# Side-chain requirements of an antibody Fv against a deazaflavin-dependent nitroreductase

The target is a bacterial deazaflavin-dependent nitroreductase: MANAVWDALDGVREVEITVTGRKTGRQITHPVWFVLDEDSVFLVPVTGSDSQWYKNVRQTPMIEVSANGTALSSSATPITEAGRVEHVVGLFKAKYGADTVESYYPRHDVAVQVPLG

The starting Fv pairs a heavy-chain (HC) and a light-chain (LC) variable domain: VH: EVQLVQSGAEVKKPGSSVKVSCKASGGSFRAYSVSWVRQAPGQGLEWMGGIYIYFGGTNYAQKFQGRVTITADESTSTAYMELSSLRSEDTAVYYCARRNIFRPSKSEVSWGQGTLVTVSS VL: NFMLTQPHSVSESPGKTVTISCTRSSGDIGNYAVYWYQQRPGSAPTTVIYRHSRRPSGVPDRFSGSIDSSSNSASLTISGLKTEDEADYYCQSYEWSTLIRVFGGGTKLTVL

Backbone model:
């Protein structure tokens, strides 16, 4: 159930995402920061739309999110409207600290929503 | 234990503005979003808008755009809703409600006691 | 945007079970958290279900929430009805693309 996955991610600082490589078709796993809000995980690619995993998700939206022995696959939805991206960046700043996010995330042109249900 | 305490009832004239406060106790104020919800006499609940406290992001229902302003003051742990250009149909009980946005295990919604705003000439 | 549709009223006898539906007009209801609120006359609402099926502390386990993807609806089920359950019940959900929230029209539960 969605509640069990949400409990497994509560208080977790980093997850792994697994995406499909757009050139090779192979599964590729990345550690990433994330926030939880409502029924979704939200991600921000470090280099924004230039990020390789973001480009892979644009081609193949199915993504796996995993942590603490729990995994869930879902369909990623790109977020490209500036106001909505800034909302997600605001959530990141609240979780990880504003200075840290400004230092590590030089580009705020996209984010990604992953519904967990 | 989370408590939301709202300001007292108000009587207002048409064309004026009202600002209702919602003071939170318990928990980290900045970890929450606050919604404002109203209920006219004999009617259902109507969402007006909300604010994400930490970064000040606001969202408003289309019906209220241009007339409602939602703000928050972290130093006093208080959210505010200001409704301008009041009309008689704005007579309602106004509720604040908050939800933790970072802890799914604590994301249940807590409600304030409500503030009656009466708009009459 | 979207609407949430609830029956206007439901009634049932003490000790029985009632189910209140909440149908979402667009978007898959399973992808948008559903909340249920109880409001007794003259009182502020209180939360009985959050995130589809989770109960806040102090809410009896005879209250349960569920999702049916085929009808695109959520349900609040109250078993072992008590006279104190007589209240108005509202569902609520949201839309991420606009960051708005919507309440259902409310359901008056009468316990006869």
């Amino acid at each position: 159930m969605a509640n069990a996955v949400w409990d497994a991610l509560d208080g977790v600082r980093e997850v792994e995402i697994t995406v499909t490589g757009r050139k090779t078709g192979r599964q590729i796993t990345h550690p990433v920061w994330f926030v939880l809000d409502e029924d979704s995980v939200f991600l921000v690619p470090v280099t924004g739309s230039d990020s390789q995993w973001y480009k892979n998700v644009r081609q193949t939206p199915m993504i796996e999110v995993s942590a603490n022995g729990t995994a869930l696959s879902s369909s990623a939805t790109p977020i490209t409207e500036a106001g909505r991206v800034e909302h997600v960046v605001g959530l990141f700043k609240a979780k990880y600290g504003a200075d840290t996010v400004e230092s590590y995330y030089p580009r705020h042109d996209v984010a990604v929503q992953v519904p967990l249900g | 234990e989370v408590q939301l305490v709202q300001s007292g009832a108000e009587v207002k004239k048409p064309g004026s503005s009202v600002k209702v406060s919602c003071k939170a106790s318990g928990g980290s104020f900045r970890a929450y979003s606050v919604s404002w919800v109203r209920q006219a006499p004999g009617q259902g609940l109507e969402w007006m808008g909300g604010i994400y406290i930490y970064f000040g992001g606001t969202n408003y229902a289309q019906k209220f755009q241009g007339r409602v302003t939602i703000t928050a003051d972290e130093s006093t742990s208080t959210a505010y809703m200001e409704l301008s250009s009041l009309r008689s149909e704005d007579t309602a009980v106004y509720y604040c409600a908050r939800r933790n946005i970072f802890r799914p295990s604590k994301s249940e919604v807590s409600w304030g006691q409500g503030t009656l705003v009466t708009v009459s000439s | 945007n979207f609407m949430l549709t609830q029956p206007h009223s439901v009634s049932e006898s003490p000790g029985k079970t009632v189910t209140i539906s909440c149908t979402r007009s667009s978007g898959d209801i399973g992808n948008y958290a559903v909340y249920w609120y109880q409001q007794r006359p003259g009182s502020a609402p209180t939360t009985v279900i959050y995130r589809h099926s989770r109960r806040p502390s102090g809410v009896p386990d005879r209250f349960s929430g569920s999702i049916d993807s085929s009808s695109n609806s959520a349900s609040l089920t109250i078993s072992g009805l008590k006279t104190e359950d007589e209240a108005d019940y509202y569902c609520q959900s949201y839309e991420w693309s606009t960051l708005i929230r919507v309440f259902g029209g409310g359901t008056k539960l009468t316990v006869l």

Numbering is sequential along each chain and follows no antibody scheme. Binder residues are marked HC or LC, and unmarked residues belong to the target. All structures and binding effects described here are computed, and none has been measured.

The site centres on an acidic stretch, Asp37, Glu38 and Asp39. In the starting design, HC Arg99 forms salt bridges with Asp37 and Glu38, and LC Arg101 also pairs with Glu38. To one side, CDR-H3 and CDR-L2 meet a helix bearing Asn3, Trp6 and Asp7, together with the loop residue Asp10. To the other, CDR-H2 covers a helical surface from His87 to Ala94, while LC Trp96 lies against Phe42, His87, Val88 and their neighbours. Each mutant is made from, and compared with, the working design, meaning the best so far.

## The flanking helices and the light-chain rim

The first mutant combines HC Tyr54→Glu with HC Ser105→Phe, and predicted affinity falls sharply. HC Tyr54 ordinarily rests against Lys93 and Ala94 and hydrogen-bonds to the Lys93 backbone, while HC Ser105 hydrogen-bonds to Asp10. The mutant cannot be placed reliably on the target, so its contacts are unknown. Glutamate lacks the ring and phenylalanine the hydroxyl, and either loss could matter.

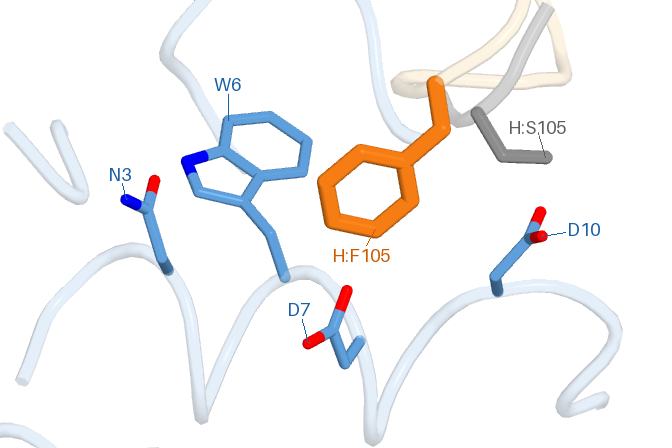
HC Ser105→Phe near Trp6, Asp7 and Asp10, with the old side chain in gray, the new one in orange and target residues in blue. These views use one predicted model apiece and draw its polar contacts as dashes; the description keeps to bonds found in a majority of the models.

With HC Ser105→His and LC Arg51→Val, predicted affinity falls. The histidine keeps the hydrogen bond to Asp10 and adds contact with Trp6, and the valine touches Trp6 as the arginine did. These contacts do not explain the decline, and the starting sequence remains the working design.

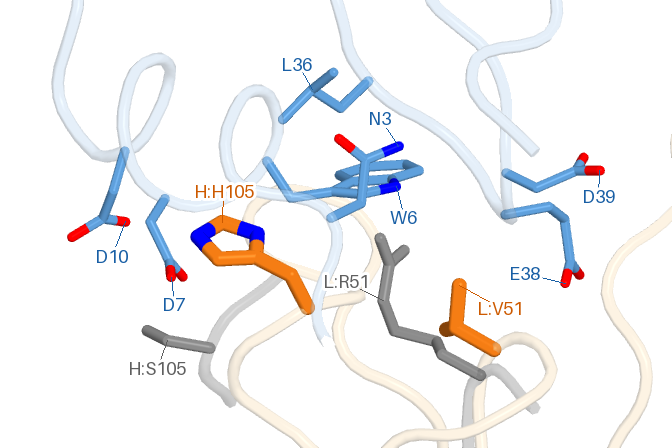
HC Ser105→His and LC Arg51→Val with Trp6, Asp10, Glu38 and Asp39.

LC Asn31→Arg leaves predicted affinity about level. The asparagine grazes Asp39 and Pro115, and the arginine extends this marginal contact to Thr77 and Gln113 without forming a salt bridge. Merely bringing a positive charge near the acidic stretch appears insufficient, and the mutation is not kept.

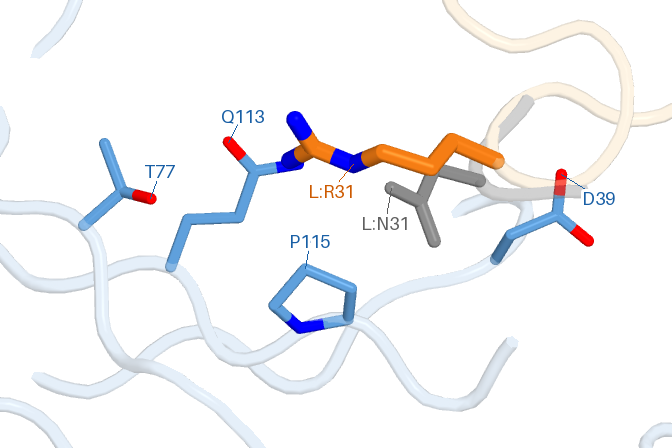
LC Asn31→Arg beside Asp39, Thr77, Gln113 and Pro115.

After LC Ser53→Gly, predicted affinity is essentially unchanged. The serine's hydrogen bond to Asn3 disappears and glycine makes no lasting contact, which suggests that this bond contributes little. The working design retains the serine.

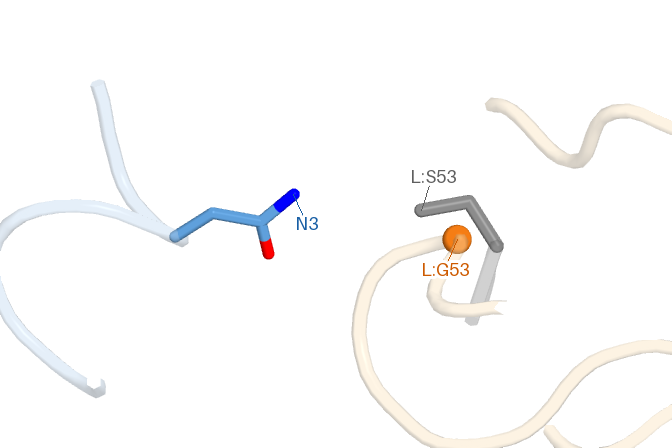
LC Ser53→Gly next to Asn3.

## The acidic stretch and its surroundings

Pairing LC Tyr32→Glu with LC Arg51→Asp makes predicted affinity fall steeply. In the working design, the LC Tyr32 backbone hydrogen-bonds to Asp39 and LC Arg51 lies against Trp6. The mutant yields no dependable complex. Repulsion between the new carboxylates and Glu38 and Asp39 is a plausible cause, although the share of each mutation is unknown.

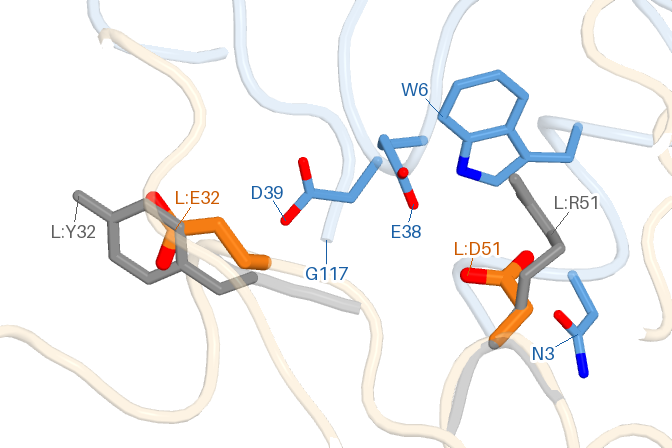
LC Tyr32→Glu and LC Arg51→Asp, laid onto the working design's pose, near Trp6, Glu38 and Asp39.

When HC Phe55→Asn accompanies LC Arg101→Leu, predicted affinity falls a long way. The phenylalanine normally covers His87, Gly90 and Leu91, and the arginine pairs with Glu38. No trustworthy binding geometry emerges, but asparagine offers less nonpolar surface and leucine cannot form a salt bridge, so both regions may suffer.

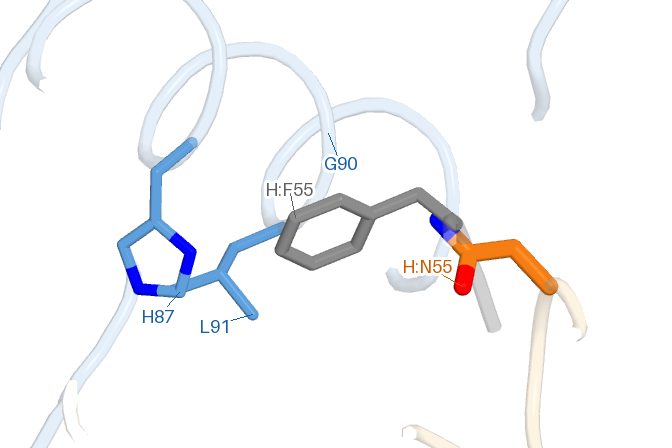
HC Phe55→Asn facing His87, Gly90 and Leu91.

LC Arg51→Met holds predicted affinity roughly steady and is not adopted. Methionine preserves the contact with Trp6 and also lies against Glu38 and Asp39. The positive charge therefore seems dispensable here, perhaps because a long, flexible side chain can stand in for the aliphatic part of arginine.

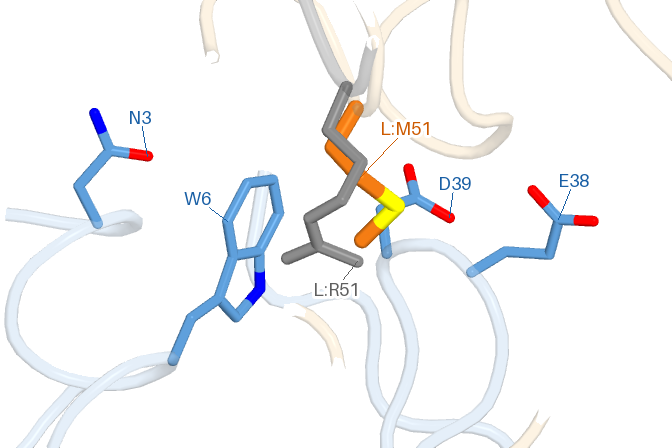
LC Arg51→Met among Asn3, Trp6, Glu38 and Asp39.

For HC Tyr52→Gln with LC Arg101→Trp, the result is a large fall in predicted affinity. HC Tyr52 links the acidic stretch to the adjacent helix, hydrogen-bonding to Asp37 while resting on His87 and Leu91. The mutant's placement is uncertain. Glutamine probably cannot fill both roles, and tryptophan cannot replace the charge that LC Arg101 presents to Glu38.

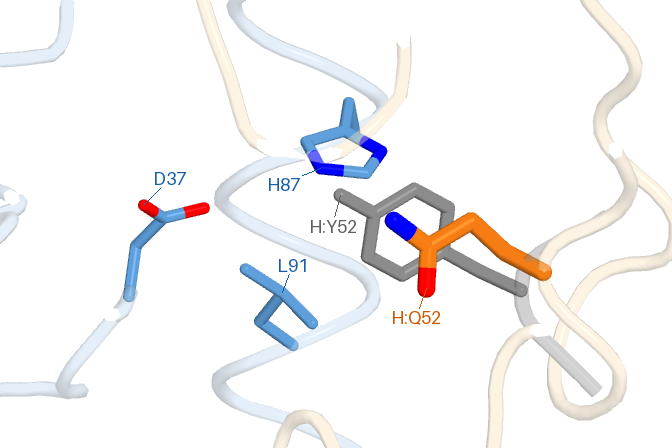
HC Tyr52→Gln with Asp37, His87 and Leu91.

The mutant carrying HC Tyr54→Leu and LC Arg51→Tyr shows a steep fall in predicted affinity. With no reliable complex, only the old contacts guide interpretation. Leucine cannot reproduce the tyrosine's hydrogen bond to the Lys93 backbone, and a rigid ring may fit beside Trp6 less readily than arginine or methionine.

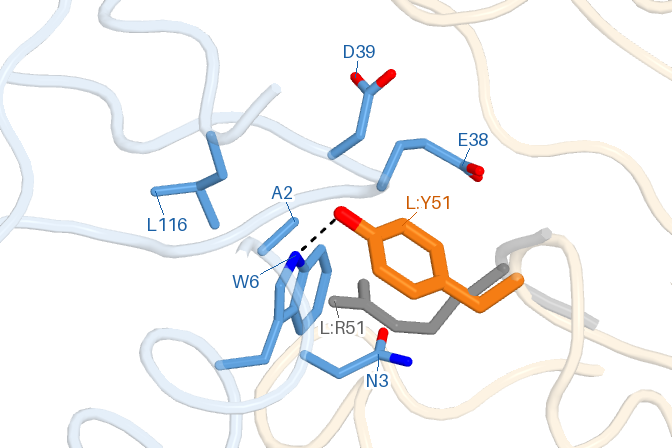
LC Arg51→Tyr near Asn3, Trp6, Glu38 and Asp39.

## The His87 helix and the edges of the site

HC Phe55→Leu together with LC Ser97→Tyr makes little difference to predicted affinity. Leucine covers His87, Gly90 and Leu91 as phenylalanine does, suggesting that this patch needs nonpolar bulk but not necessarily a ring. The tyrosine, like the serine, only brushes Arg84. Neither mutation is carried forward.

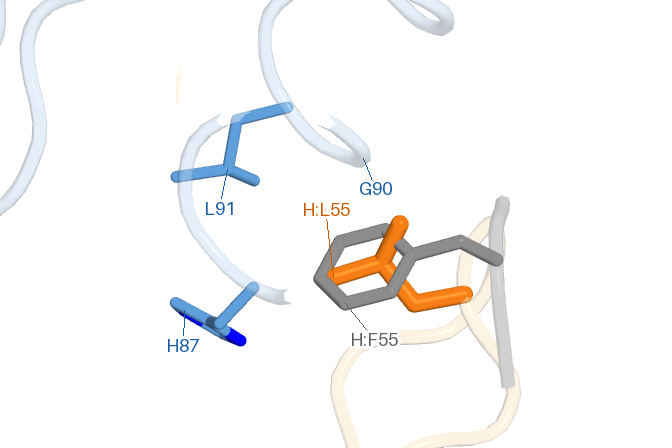
HC Phe55→Leu facing His87, Gly90 and Leu91.

On introducing HC Ile101→Lys and LC Arg101→Lys, predicted affinity falls sharply. HC Ile101 makes only glancing contact with Leu36, Asp37 and Leu91, and the mutant has no well-defined bound arrangement. A charge may be unwelcome among those leucines, or lysine may fail to engage Glu38 as the broader guanidinium group of LC Arg101 does.

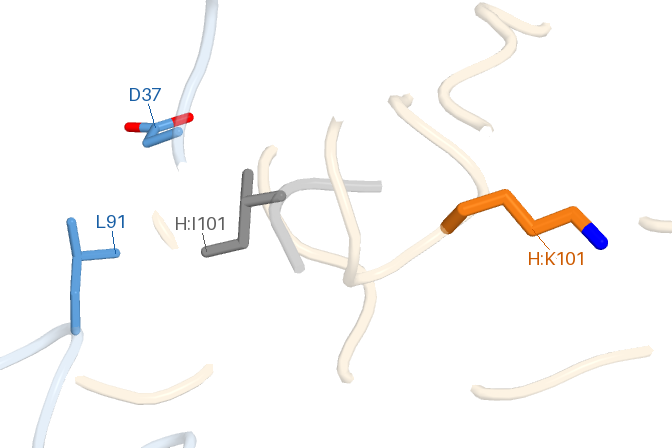
HC Ile101→Lys, laid onto the working design's pose, beside Asp37 and Leu91.

With HC Ile101→Pro and LC Leu99→Val, predicted affinity stays about the same. The proline remains at the fringe of Leu36 and Asp37, while the valine contacts Arg84 in place of the leucine's partner, His87. Both positions appear to tolerate a smaller nonpolar residue, though neither mutation is retained.

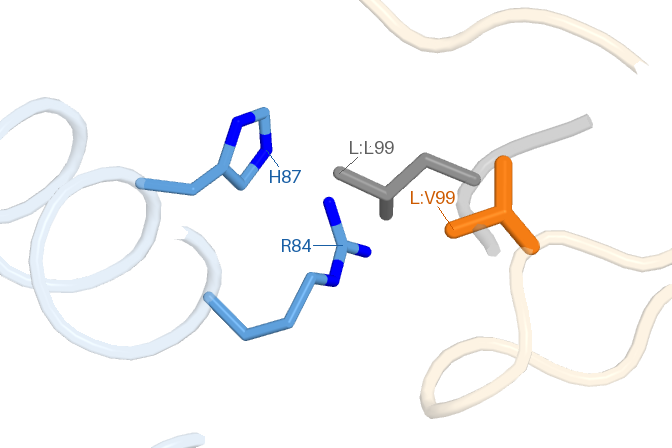
LC Leu99→Val with Arg84 and His87.

LC Asn31→Thr has no appreciable effect on predicted affinity. Threonine settles against Pro115, which asparagine only skims, but the closer contact brings no evident benefit. The working design is still the starting sequence.

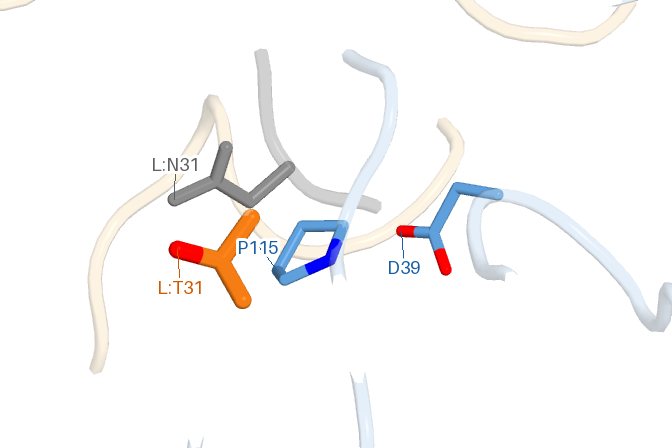
LC Asn31→Thr beside Asp39 and Pro115.

## The surfaces around Ala94 and Asp39

HC Phe102→Met is combined with LC Tyr32→His, and predicted affinity rises, making this the working design. Methionine rests on Ala94 as phenylalanine did, and histidine preserves the hydrogen bond from its backbone to Asp39. The unchanged contacts do not account for the gain, and neither mutation can be credited alone.

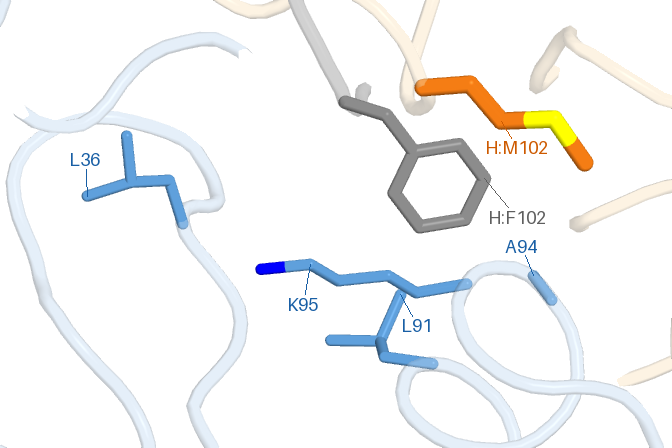
HC Phe102→Met among Leu36, Leu91, Ala94 and Lys95.

When LC His52→Lys is added, predicted affinity rises, and the mutation is kept. Whereas histidine scarcely reaches Asp39 and Gly117, lysine forms a salt bridge with the former and a hydrogen bond to the backbone of the latter. Its reach and charge probably explain the benefit. Nearby contacts also rearrange: LC His32 and LC Tyr94 lose their hydrogen bonds to Asp39, and LC Tyr94 gains one to the Glu38 backbone.

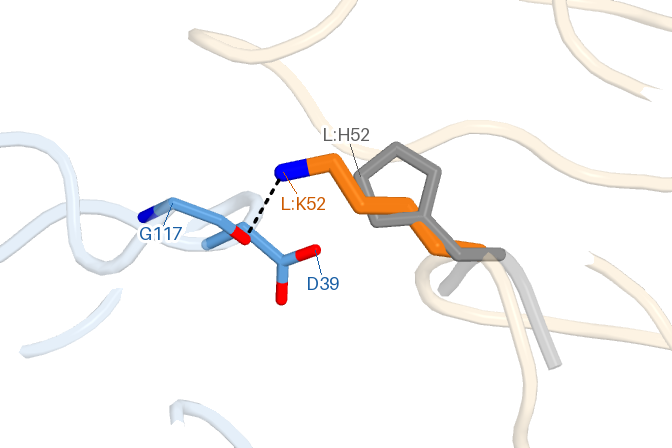
LC His52→Lys with Asp39 and Gly117.

HC Met102→Leu with HC Val109→Trp brings a rise in predicted affinity, and both join the working design. Leucine keeps the contact with Ala94 and extends it to Lys95, while neither residue at HC position 109 touches the target consistently. Among other shifts, HC Tyr54 gains a hydrogen bond to the Ala98 backbone and LC Tyr94 loses its bond to the Glu38 backbone. Leucine may fit the helix better, but an indirect effect of tryptophan on CDR-H3 cannot be excluded.

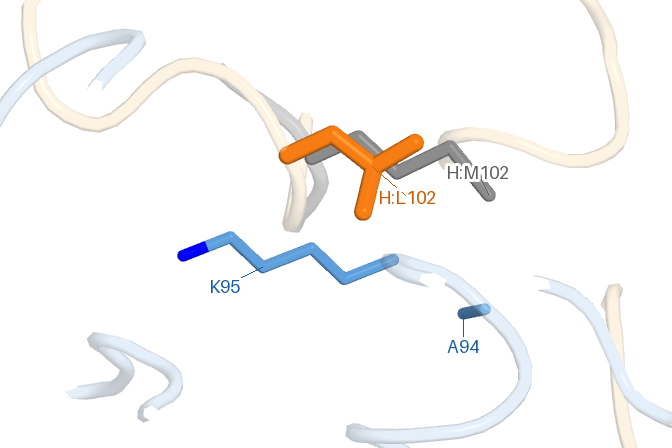
HC Met102→Leu beside Ala94 and Lys95.

## The interface as a whole

The best design of the series carries HC Phe102→Leu, HC Val109→Trp, LC Tyr32→His and LC His52→Lys, and its predicted affinity is far above that of the start.

Its sequence is: VH: EVQLVQSGAEVKKPGSSVKVSCKASGGSFRAYSVSWVRQAPGQGLEWMGGIYIYFGGTNYAQKFQGRVTITADESTSTAYMELSSLRSEDTAVYYCARRNILRPSKSEWSWGQGTLVTVSS VL: NFMLTQPHSVSESPGKTVTISCTRSSGDIGNHAVYWYQQRPGSAPTTVIYRKSRRPSGVPDRFSGSIDSSSNSASLTISGLKTEDEADYYCQSYEWSTLIRVFGGGTKLTVL

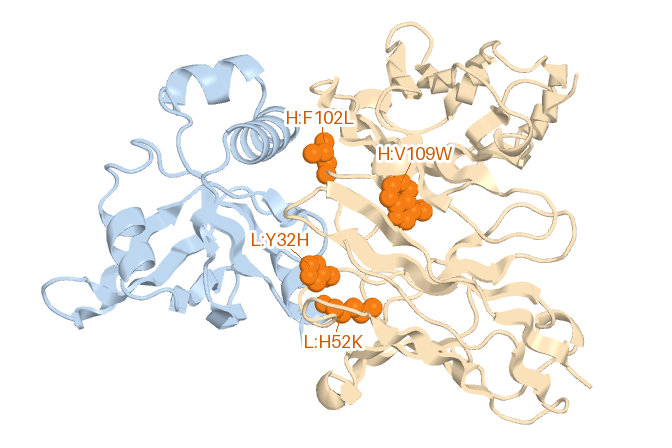
The final complex, with the target in pale blue, the binder in pale orange and side chains that differ from the start as orange spheres.

The predictions favor long, basic side chains placed to pair directly with the target's carboxylates. HC Arg99, LC Arg101 and LC Lys52 serve the stretch from Asp37 to Asp39, while HC Arg103 and LC Arg54 meet Asp10 and Asp7, respectively. Of these, only LC Lys52 has its benefit isolated by a single mutation.

Along the helical surface from His87 to Lys95, the favored design combines tyrosines that both pack and hydrogen-bond, at HC positions 52 and 54, with nonpolar bulk from HC Leu102, LC Trp96 and HC Phe55, where leucine also serves. Near Trp6, a flexible arginine or methionine suits LC position 51, and the small HC Ser105 bonds to Asp10. The substitutions tried at LC positions 31, 53, 97 and 99 make little predicted difference.

The predictions argue against placing acidic residues near Glu38 and Asp39, replacing LC Arg101 or either CDR-H2 tyrosine, and enlarging HC Ser105. Each of these cautions rests on double mutants, so it marks a likely risk whose individual cost remains unknown.